A proline in a tight turn between two strands is the landmark of this site, on a serine/threonine protein kinase from Burkholderiales. The site runs from that turn to a largely nonpolar patch of helices, and a 90-residue minibinder lays two helices across both. All structures and binding outcomes here are computed predictions, not measurements.

Target sequence: MCCNTTRGDALGTKMAGRSRFWHTILRRQPPLSAPAGRAVPTPSTQPASSLIDSSALPVETEGFHIVRLCAQSPHSELYEARVAGTDEAVALKVVRFGAQAEAPERFLREATAAGRLQHPAIVRTLGAGIVNQDGQPCGWLAMEWVPGSDLSRYAQPGRLLPEELVLRIGAVTAEALAHAHAQGVVHRDLKPGNLLFNPAAGGVLKVGDFGSARLLDQINSRSGLMVGTPCYMAPEQLSGVPLDGRCDLYALGVVLFELLTGQRPFDRSSMGETLAAIAGETPPPLLARRPELPAVLGDVLSRLLAKSPGDRHADGHTLARELRLIARLCEANRAVEDGHNGSIHKNNSRIEPRATAP

Starting binder: HGKRRKEYLKYIKNWLKKIDKELKELAKEFRELKRERRKNKGKGESEKQFERVLKIFRNILKIMREAFKDLKERYRFLKRLFRDEDDDDD

Structure prediction before any mutation:
């Protein structure tokens, strides 16, 4: 084991304590400055499942100080953390492997591939490694910390965002998906909780958890089925057949429908009823819920929600162009309906993934 | 170390109960769907829809059974591990 190769790198200024995988696999990202100074805790209350005690978590030996537990599933934890030495804020995901012997190598290979994604609307992957936690091998994935919250807070009837903003969010997301898909990376778990949105920083949107390895995606799919509902999963994804990026476009269709209406298109009282609906039911019409929206938007969502991937949009670039054009149409229709005060809406409809330069 | 470990074991145990209940319910719905398919076999477009639904149920049941088994093995391993370490600490 060449441990000194990693720790002996004197060129790694203030990098003491960082693992070799940190430096070798994922460290070099153009402008490495985190958007510091705005710790926007997603829910400020401590989760009931917090595991903070006097025993340090083993992942901290990889060069992190855990701030708090943000989310937990049977197979993973997500922490707010700080990098030792630099005090950079990170999102740190710890994933527990199953019994498969090759899972650690697959995890690292997939994390490396996802770490090469460079896009302003994609959460950067900063590092990955393996740690033993409670006698079991686990993968860890360090990602840029994005201040703000996720879009799930706006998926309720009393909290909906203006429709033109939703469509611009969709367009930015679709472009991010197109970038990743062109490099052979499929997200597989797109949902409002993975769409990080900071209105205080000029409406920055980033797709989170995008860098999940294929094995990590398989573990996340198990967690999603265990934790709740398959509402965002495409029929081909549920069928277990090979996937391409169009499963992510279906999921974006579900997200847009939910953000526009406050409800998911296929959400039933049981998992089995939800699965049957996803497999075989026609999506509910958008315009039955939002009749003031342009009919072309209803057509776009119906196409995204097609049961066969071949009937959906070919890629995220095409979708993003359509969503931007429809957003302009929605702005124009709102100005006509207001009759005399279209200037009020100019500042509020812009999504800009502004790099908030520290 | 005892509080964190006890809370985690309880968390996992609660998830095992939830998954077991969901698996039983899904398996019942799958059997009902297979009965319905036999009544509708060869009836055009509904046959393709039934095929898609059945394929999804079969795959999801497989995935959830594997996940349940893996989580149950983890629970048993950790319960034994934490008990042995508590005894050594005494």
């Amino acid at each position: 084991m060449c441990c000194n190769t990693t720790r002996g790198d004197a060129l790694g200024t203030k990098m003491a304590g960082r693992s070799r995988f940190w430096h070798t696999i994922l460290r070099r990202q153009p402008p490495l400055s985190a958007p510091a100074g705005r710790a926007v805790p997603t829910p400020s209350t401590q989760p009931a499942s917090s595991l903070i005690d006097s025993s340090a978590l083993p992942v901290e030996t990889e060069g992190f100080h855990i701030v708090r537990l943000c989310a937990q599933s049977p197979h993973s934890e997500l922490y707010e953390a700080r990098v030792a030495g630099t005090d950079e804020a990170v999102a740190l995901k710890v994933v527990r492997f199953g019994a498969q012997a090759e899972a650690p190598e697959r995890f690292l290979r997939e994390a490396t591939a996802a770490g090469r994604l460079q896009h302003p609307a994609i959460v950067r992957t900063l590092g990955a490694g393996i740690v033993n936690q409670d006698g079991q091998p686990c993968g860890w994935l360090a990602m840029e910390w994005v201040p703000g919250s996720d879009l799930s807070r706006y998926a309720q009837p009393g909290r909906l965002l203006p429709e033109e903003l939703v469509l611009r969010i969709g367009a930015v997301t679709a472009e991010a998906l197109a970038h990743a898909h062109a490099q052979g990376v499929v997200h597989r778990d797109l949902k409002p909780g993975n769409l990080l949105f900071n209105p205080a920083a000029g409406g920055v949107l980033k797709v989170g958890d995008f860098g999940s390895a294929r094995l990590l995606d398989q573990i996340n799919s198990r967690s999603g089925l265990m934790v709740g509902t398959p509402c965002y999963m495409a029929p081909e994804q549920l069928s277990g057949v090979p996937l391409d990026g169009r499963c992510d476009l279906y999921a974006l269709g579900v997200v847009l429908f939910e953000l526009l209406t406050g409800q998911r298109p296929f959400d039933r009282s049981s998992m089995g009823e939800t699965l049957a609906a996803i497999a075989g039911e026609t999506p509910p019409p958008l315009l039955a819920r939002r009749p003031e929206l342009p009919a072309v938007l209803g057509d776009v969502l119906s196409r995204l929600l097609a049961k066969s991937p071949g009937d959906r949009h070919a890629d995220g670039h095409t979708l993003a162009r359509e969503l931007r054009l429809i957003a302009r149409l929605c702005e124009a229709n709102r100005a006509v309906e207001d009759g005399h005060n279209g200037s009020i809406h100019k500042n509020n409809s812009r999504i800009e993934p502004r790099a908030t330069a520290p | 170390h005892g509080k964190r470990r006890k809370e985690y074991l309880k968390y996992i145990k609660n998830w095992l109960k939830k998954i077991d209940k969901e698996l039983k319910e899904l398996a019942k719905e799958f059997r009902e769907l297979k009965r319905e398919r036999r009544k509708n076999k060869g009836k055009g477009e509904s046959e393709k829809q039934f095929e898609r639904v059945l394929k999804i149920f079969r795959n999801i049941l497989k995935i959830m059974r594997e996940a349940f088994k893996d989580l149950k093995e983890r629970y048993r391993f950790l319960k034994r591990l934490f008990r042995d370490e508590d005894d050594d600490d005494d």

At the outset, binder Ile12 and Trp15 on the first helix and Leu71 on the second gather around that proline, target Pro74. Along the second helix, binder Val53, Ile56, Phe57 and Ile60 cover the patch formed by target Leu238, Leu275, Ala276 and Ala279. Each round mutates the running best and is judged against it.

## Round 1: positions 22 and 57

With glutamine in place of Glu22 and tyrosine in place of Phe57, the binder's predicted affinity falls. Phe57 lies against target Gly272, Leu275 and Ala276. Tyrosine hydrogen-bonds to the Gly272 backbone but leaves the other two, while position 22, on the first helix, only grazes the target either way. Trading nonpolar contact for a hydrogen bond is the likely cost, though the mutations are not tested separately. Neither is kept.

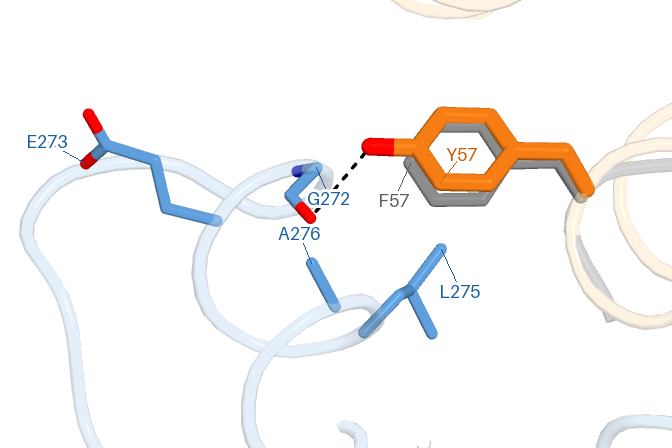
Tyrosine in place of binder Phe57, with the old side chain gray, the new one orange, and target Gly272, Glu273, Leu275 and Ala276 blue. Here and below, any dashes link polar atoms that lie close in one sampled model; the description keeps to bonds found in a majority of the models.

## Round 2: positions 29 and 78

Leucine in place of Glu29 and histidine in place of Leu78 leave predicted affinity about level. Binder Glu29, on the first helix, hydrogen-bonds to target Ser270 and the Gly272 backbone, whereas leucine simply rests on Gly272. Binder Leu26 also loses target Leu275. Histidine meets target Asp134 much as Leu78 does. The Glu29 hydrogen bonds therefore look dispensable, but the starting design remains the running best.

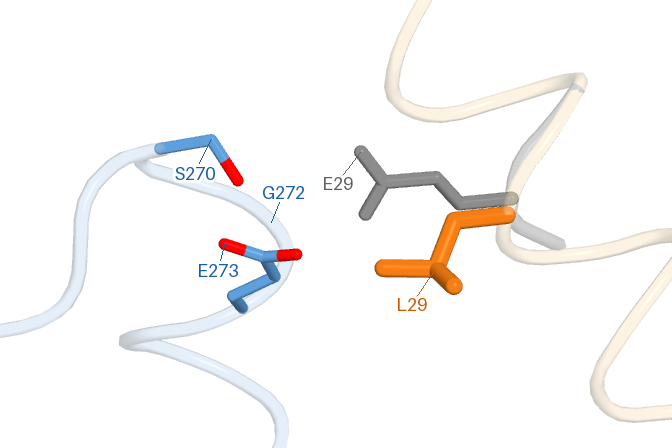
Leucine in place of binder Glu29, beside target Ser270, Gly272 and Glu273.

## Round 3: positions 12 and 56

Putting valine in place of Ile12 and methionine in place of Ile56 is expected to hurt. The shorter valine no longer reaches target Pro74 reliably. Methionine stays in the helical patch but gives up target Ser239, and binder Arg52 loses its hydrogen bond and packing with target Ala279. Either thinner cover on the proline or a long, flexible side chain at 56 could be responsible. Both mutations are dropped.

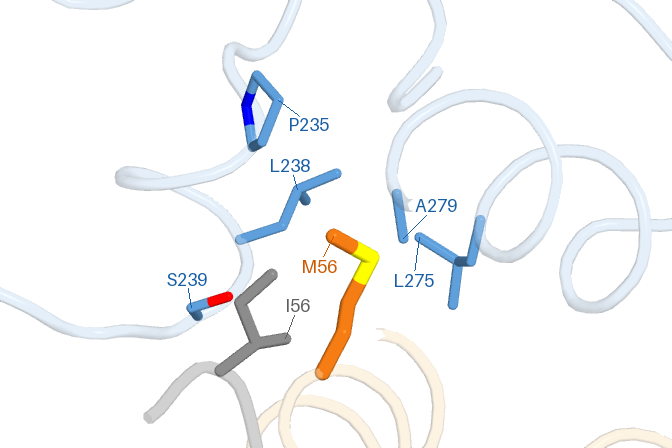
Methionine in place of binder Ile56, among target Pro235, Leu238, Ser239, Leu275 and Ala279.

## Round 4: positions 22 and 82

Isoleucine in place of Glu22, together with asparagine in place of Phe82, makes little predicted difference. Isoleucine settles against target Met271, a natural nonpolar partner, while asparagine lets go of target Asp134. Elsewhere, binder Arg5 gains a salt bridge to Asp134 and binder Tyr8 a hydrogen bond to the target Pro74 backbone, but binder Leu26 and Ile56 lose target Leu275 and Pro235, respectively. Gains and losses may cancel, and the running best stands.

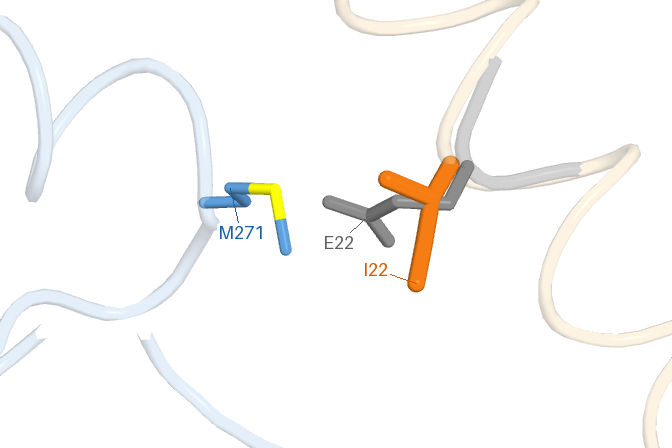
Isoleucine in place of binder Glu22, next to target Met271.

## Round 5: positions 8 and 26

With phenylalanine in place of Tyr8 and glutamate in place of Leu26, predicted affinity falls sharply. The variant cannot be placed on the target with confidence, so only the old contacts offer clues. On the binder's first helix, Tyr8 leans on and hydrogen-bonds to target Arg96, and Leu26 touches target Leu275. Phenylalanine lacks the hydroxyl for that bond, and glutamate would bring a charge to a greasy surface. Either could do the damage, and both are discarded.

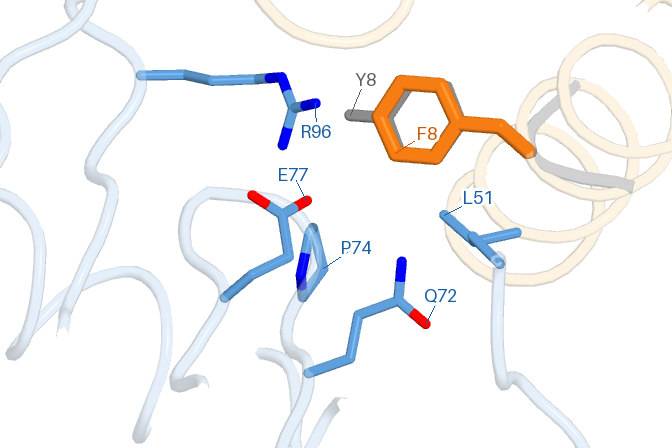
Phenylalanine in place of binder Tyr8, laid onto the earlier design's pose near target Gln72, Pro74, Glu77 and Arg96.

## Round 6: positions 59 and 74

Tyrosine in place of Asn59 plus glutamine in place of Arg74 is expected to hurt binding. Binder Asn59 hydrogen-bonds to the backbone of target Leu238. The bulky tyrosine spreads over that stretch without making the bond, and binder Lys55 and Ile56 both lose target Ser239. Farther along the second helix, glutamine exchanges the arginine's hydrogen bonds to target Pro74 and His75 for one to target Gln136. This round alone cannot apportion the loss, and neither mutation goes forward.

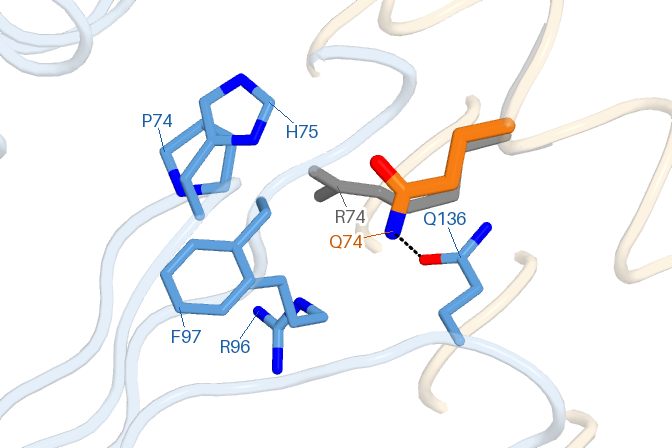
Glutamine in place of binder Arg74, with target Pro74, His75, Arg96 and Gln136.

## Round 7: positions 55 and 68

Alanine in place of Lys55 and tyrosine in place of Phe68 come out roughly neutral in the prediction. Alanine gives up the lysine's contact with target Ser239, neither ring at 68 holds a steady contact, and binder Met64 picks up target Leu225. The lysine seems to contribute little. The running best is unchanged.

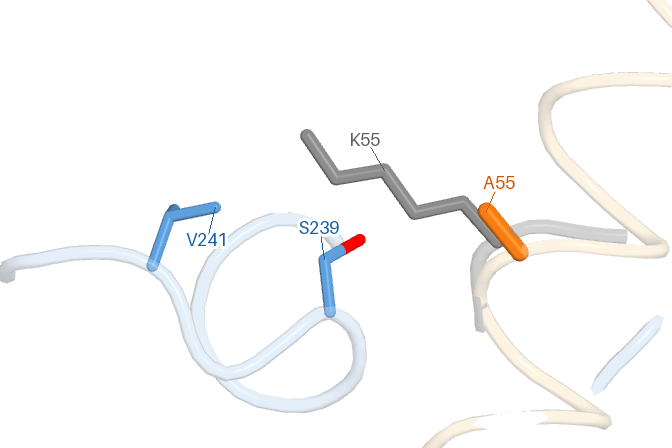
Alanine in place of binder Lys55, near target Ser239 and Val241.

## Round 8: positions 71 and 77

Arginine in place of Leu71 and leucine in place of Phe77 are expected to hurt badly. Binder Leu71 sits on target Pro74, but arginine turns to hydrogen-bond with target His75, and the smaller residue at 77 loses target Gln136. The binder shifts as a whole, and its Arg74 no longer bonds to the Pro74 backbone. The proline's ring plausibly prefers a nonpolar neighbor, although losing Phe77 may matter too. The pair is rejected.

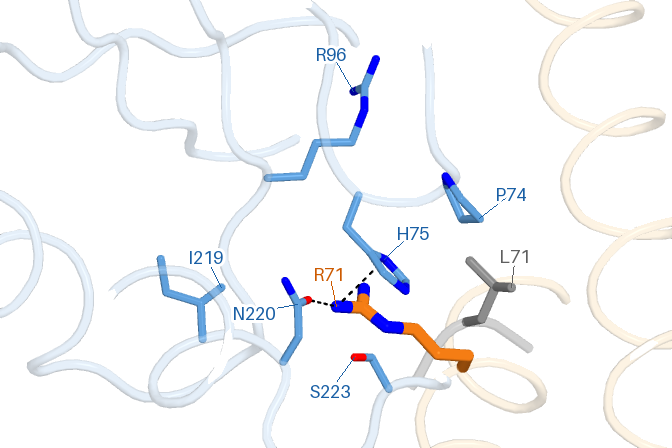
Arginine in place of binder Leu71, with target Pro74, His75, Arg96 and Asn220.

## Round 9: positions 29 and 53

With lysine in place of Glu29 and isoleucine in place of Val53, predicted affinity rises. Isoleucine meets the same target residues as valine, Ala276 and Ala279, and its extra carbon may fill the space above these small side chains better. Lysine forfeits the glutamate's hydrogen bonds and only brushes target Glu273, though a positive charge may suit that acidic neighbor. Binder Leu26 moves from target Leu275 to Met271. Neither mutation can claim the gain alone, and both enter the new running best.

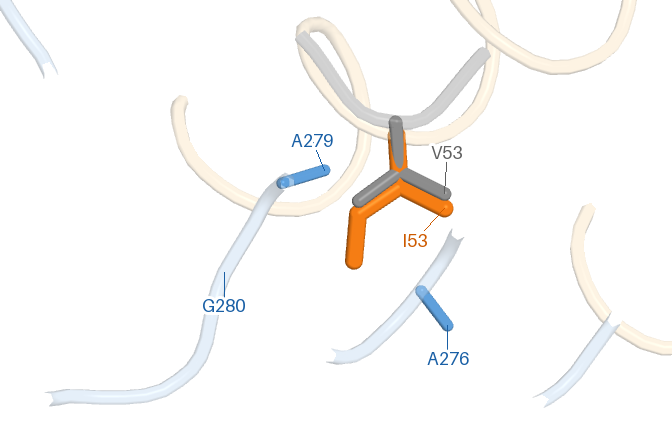
Isoleucine in place of binder Val53, facing target Ala276, Ala279 and Gly280.

## Round 10: positions 4 and 63

Lysine in place of Arg4 and proline in place of Ile63 send predicted affinity steeply down. Lysine loses the arginine's contact with target Asp53. Position 63 only skims the target around Arg222 before and after, but it lies in the middle of the second helix, where proline cannot donate a backbone hydrogen bond. A distorted helix could explain why binder Ile53 loses target Ala279 and binder Ile56 loses target Ser239. Neither mutation is retained.

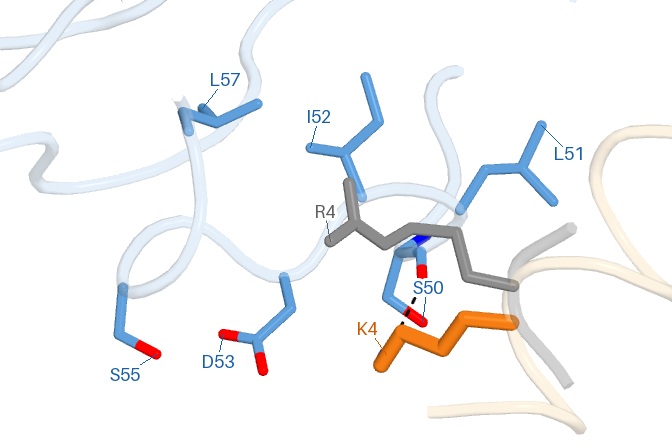
Lysine in place of binder Arg4, near target Ile52, Asp53 and Ser55.

## Round 11: positions 55 and 59

Placing arginine in place of Lys55 and glutamine in place of Asn59 is expected to weaken binding. Arginine finds no steady contact to replace the one with target Ser239. Glutamine, just one carbon longer than asparagine, misses the hydrogen bond to the target Leu238 backbone. Since alanine at 55 is tolerated in round 7 and both replacements of Asn59 accompany a fall, the asparagine's exact reach probably matters more. The round 9 design stays.

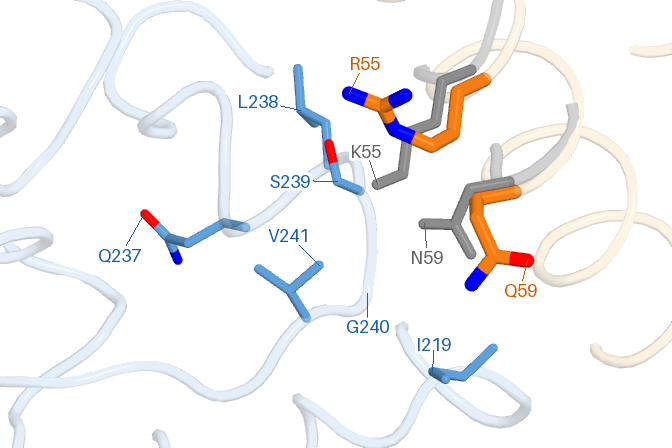
Glutamine in place of binder Asn59 and arginine in place of binder Lys55, along target Leu238, Ser239 and Gly240.

## Round 12: positions 56 and 74

Given phenylalanine in place of Ile56 and leucine in place of Arg74, predicted affinity falls a long way. The ring keeps most of the isoleucine's partners but loses target Ser239, and nearby binder Gln49 and Ile53 come off target Gly280 and Ala276, as if the helix were being propped away. Leucine keeps target Gln136 but loses Arg96 and cannot bond to the Pro74 backbone. Crowding at 56 would fit round 3, though the leucine may share the blame. Both are set aside.

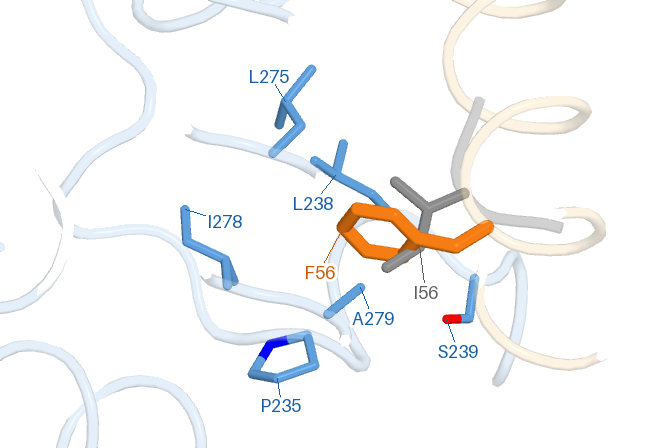
Phenylalanine in place of binder Ile56, among target Pro235, Leu238, Ser239, Leu275 and Ala279.

## Round 13: positions 67 and 74

With glycine in place of Ala67 and glutamine in place of Arg74, predicted affinity holds about steady. Glycine loosens the contact with target Arg222, and glutamine again bonds to target Gln136 instead of the Pro74 backbone. Removing a positive charge beside target Arg96 may offset that loss. Tolerance of glutamine here points to the tyrosine at 59 as the likelier problem in round 6. Nothing is carried forward.

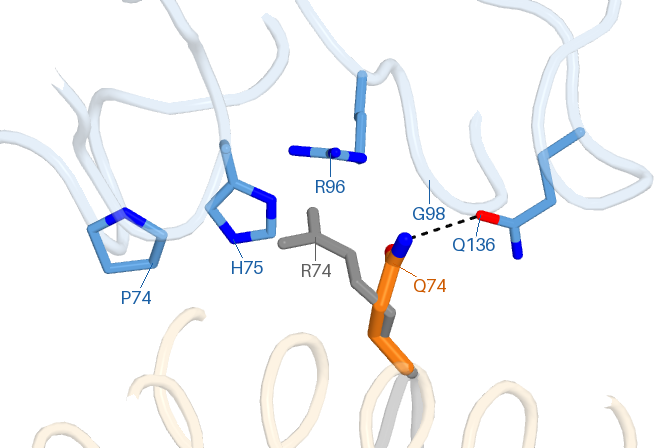
Glutamine in place of binder Arg74, beside target Pro74, His75, Arg96 and Gln136.

## Round 14: positions 56 and 68

Valine in place of Ile56 and tyrosine in place of Phe68 are expected to help. Valine gives up target Pro235 and Ser239 but holds Leu238, Leu275 and Ala279. Binder Ile53 gains target Gly280, while binder Arg4 leaves target Asp53. The tyrosine makes no steady contact, where phenylalanine grazes target Met226, and it is part of a neutral pair in round 7. Valine is thus the likelier contributor, perhaps by letting the helix sit closer, though it is never tested alone. Both are kept.

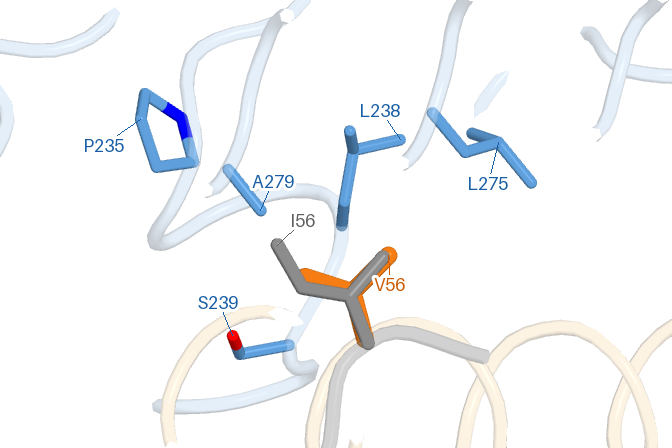
Valine in place of binder Ile56, among target Pro235, Leu238, Ser239, Leu275 and Ala279.

## What the target asks of a binder

The round 14 design is the best overall, with a confidently modelled interface and higher predicted affinity than the start. It carries lysine in place of Glu29, isoleucine in place of Val53, valine in place of Ile56 and tyrosine in place of Phe68.

Final binder: HGKRRKEYLKYIKNWLKKIDKELKELAKKFRELKRERRKNKGKGESEKQFERILKVFRNILKIMREAYKDLKERYRFLKRLFRDEDDDDD

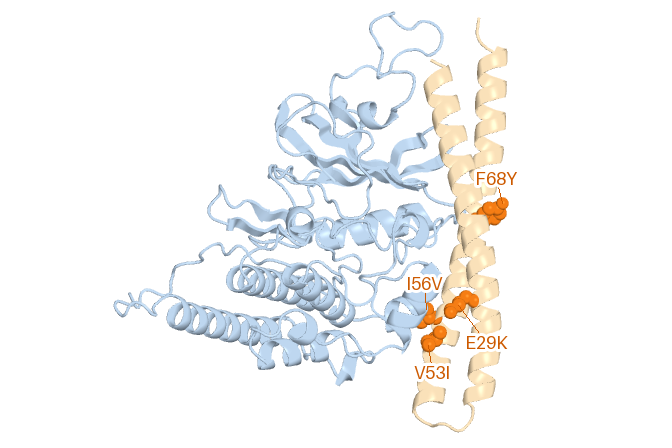
The final complex, with the target pale blue, the binder pale orange and the side chains that differ from the start as orange spheres.

Every mutation comes with a partner, so lessons about single positions are inferences. Over the target's helical patch, the predictions favor nonpolar side chains of carefully matched size: isoleucine at binder position 53, a compact valine at 56 and phenylalanine at 57, alongside Leu26 and the untested Ile60. At the edge of that patch, they favor asparagine at 59 to reach the target Leu238 backbone.

Around target Pro74, they favor keeping the nonpolar cover of binder Ile12, Leu71 and the untested Trp15, with binder Tyr8 bonded to target Arg96 and binder Phe77 against target Gln136. Binder position 74 appears to accept either arginine or glutamine, and positions 22, 29, 55, 78 and 82 show some latitude.

The predictions argue against long or bulky residues at binder positions 56 and 59, a hydroxyl at 57, charges at 26 or 71, and proline within the second helix.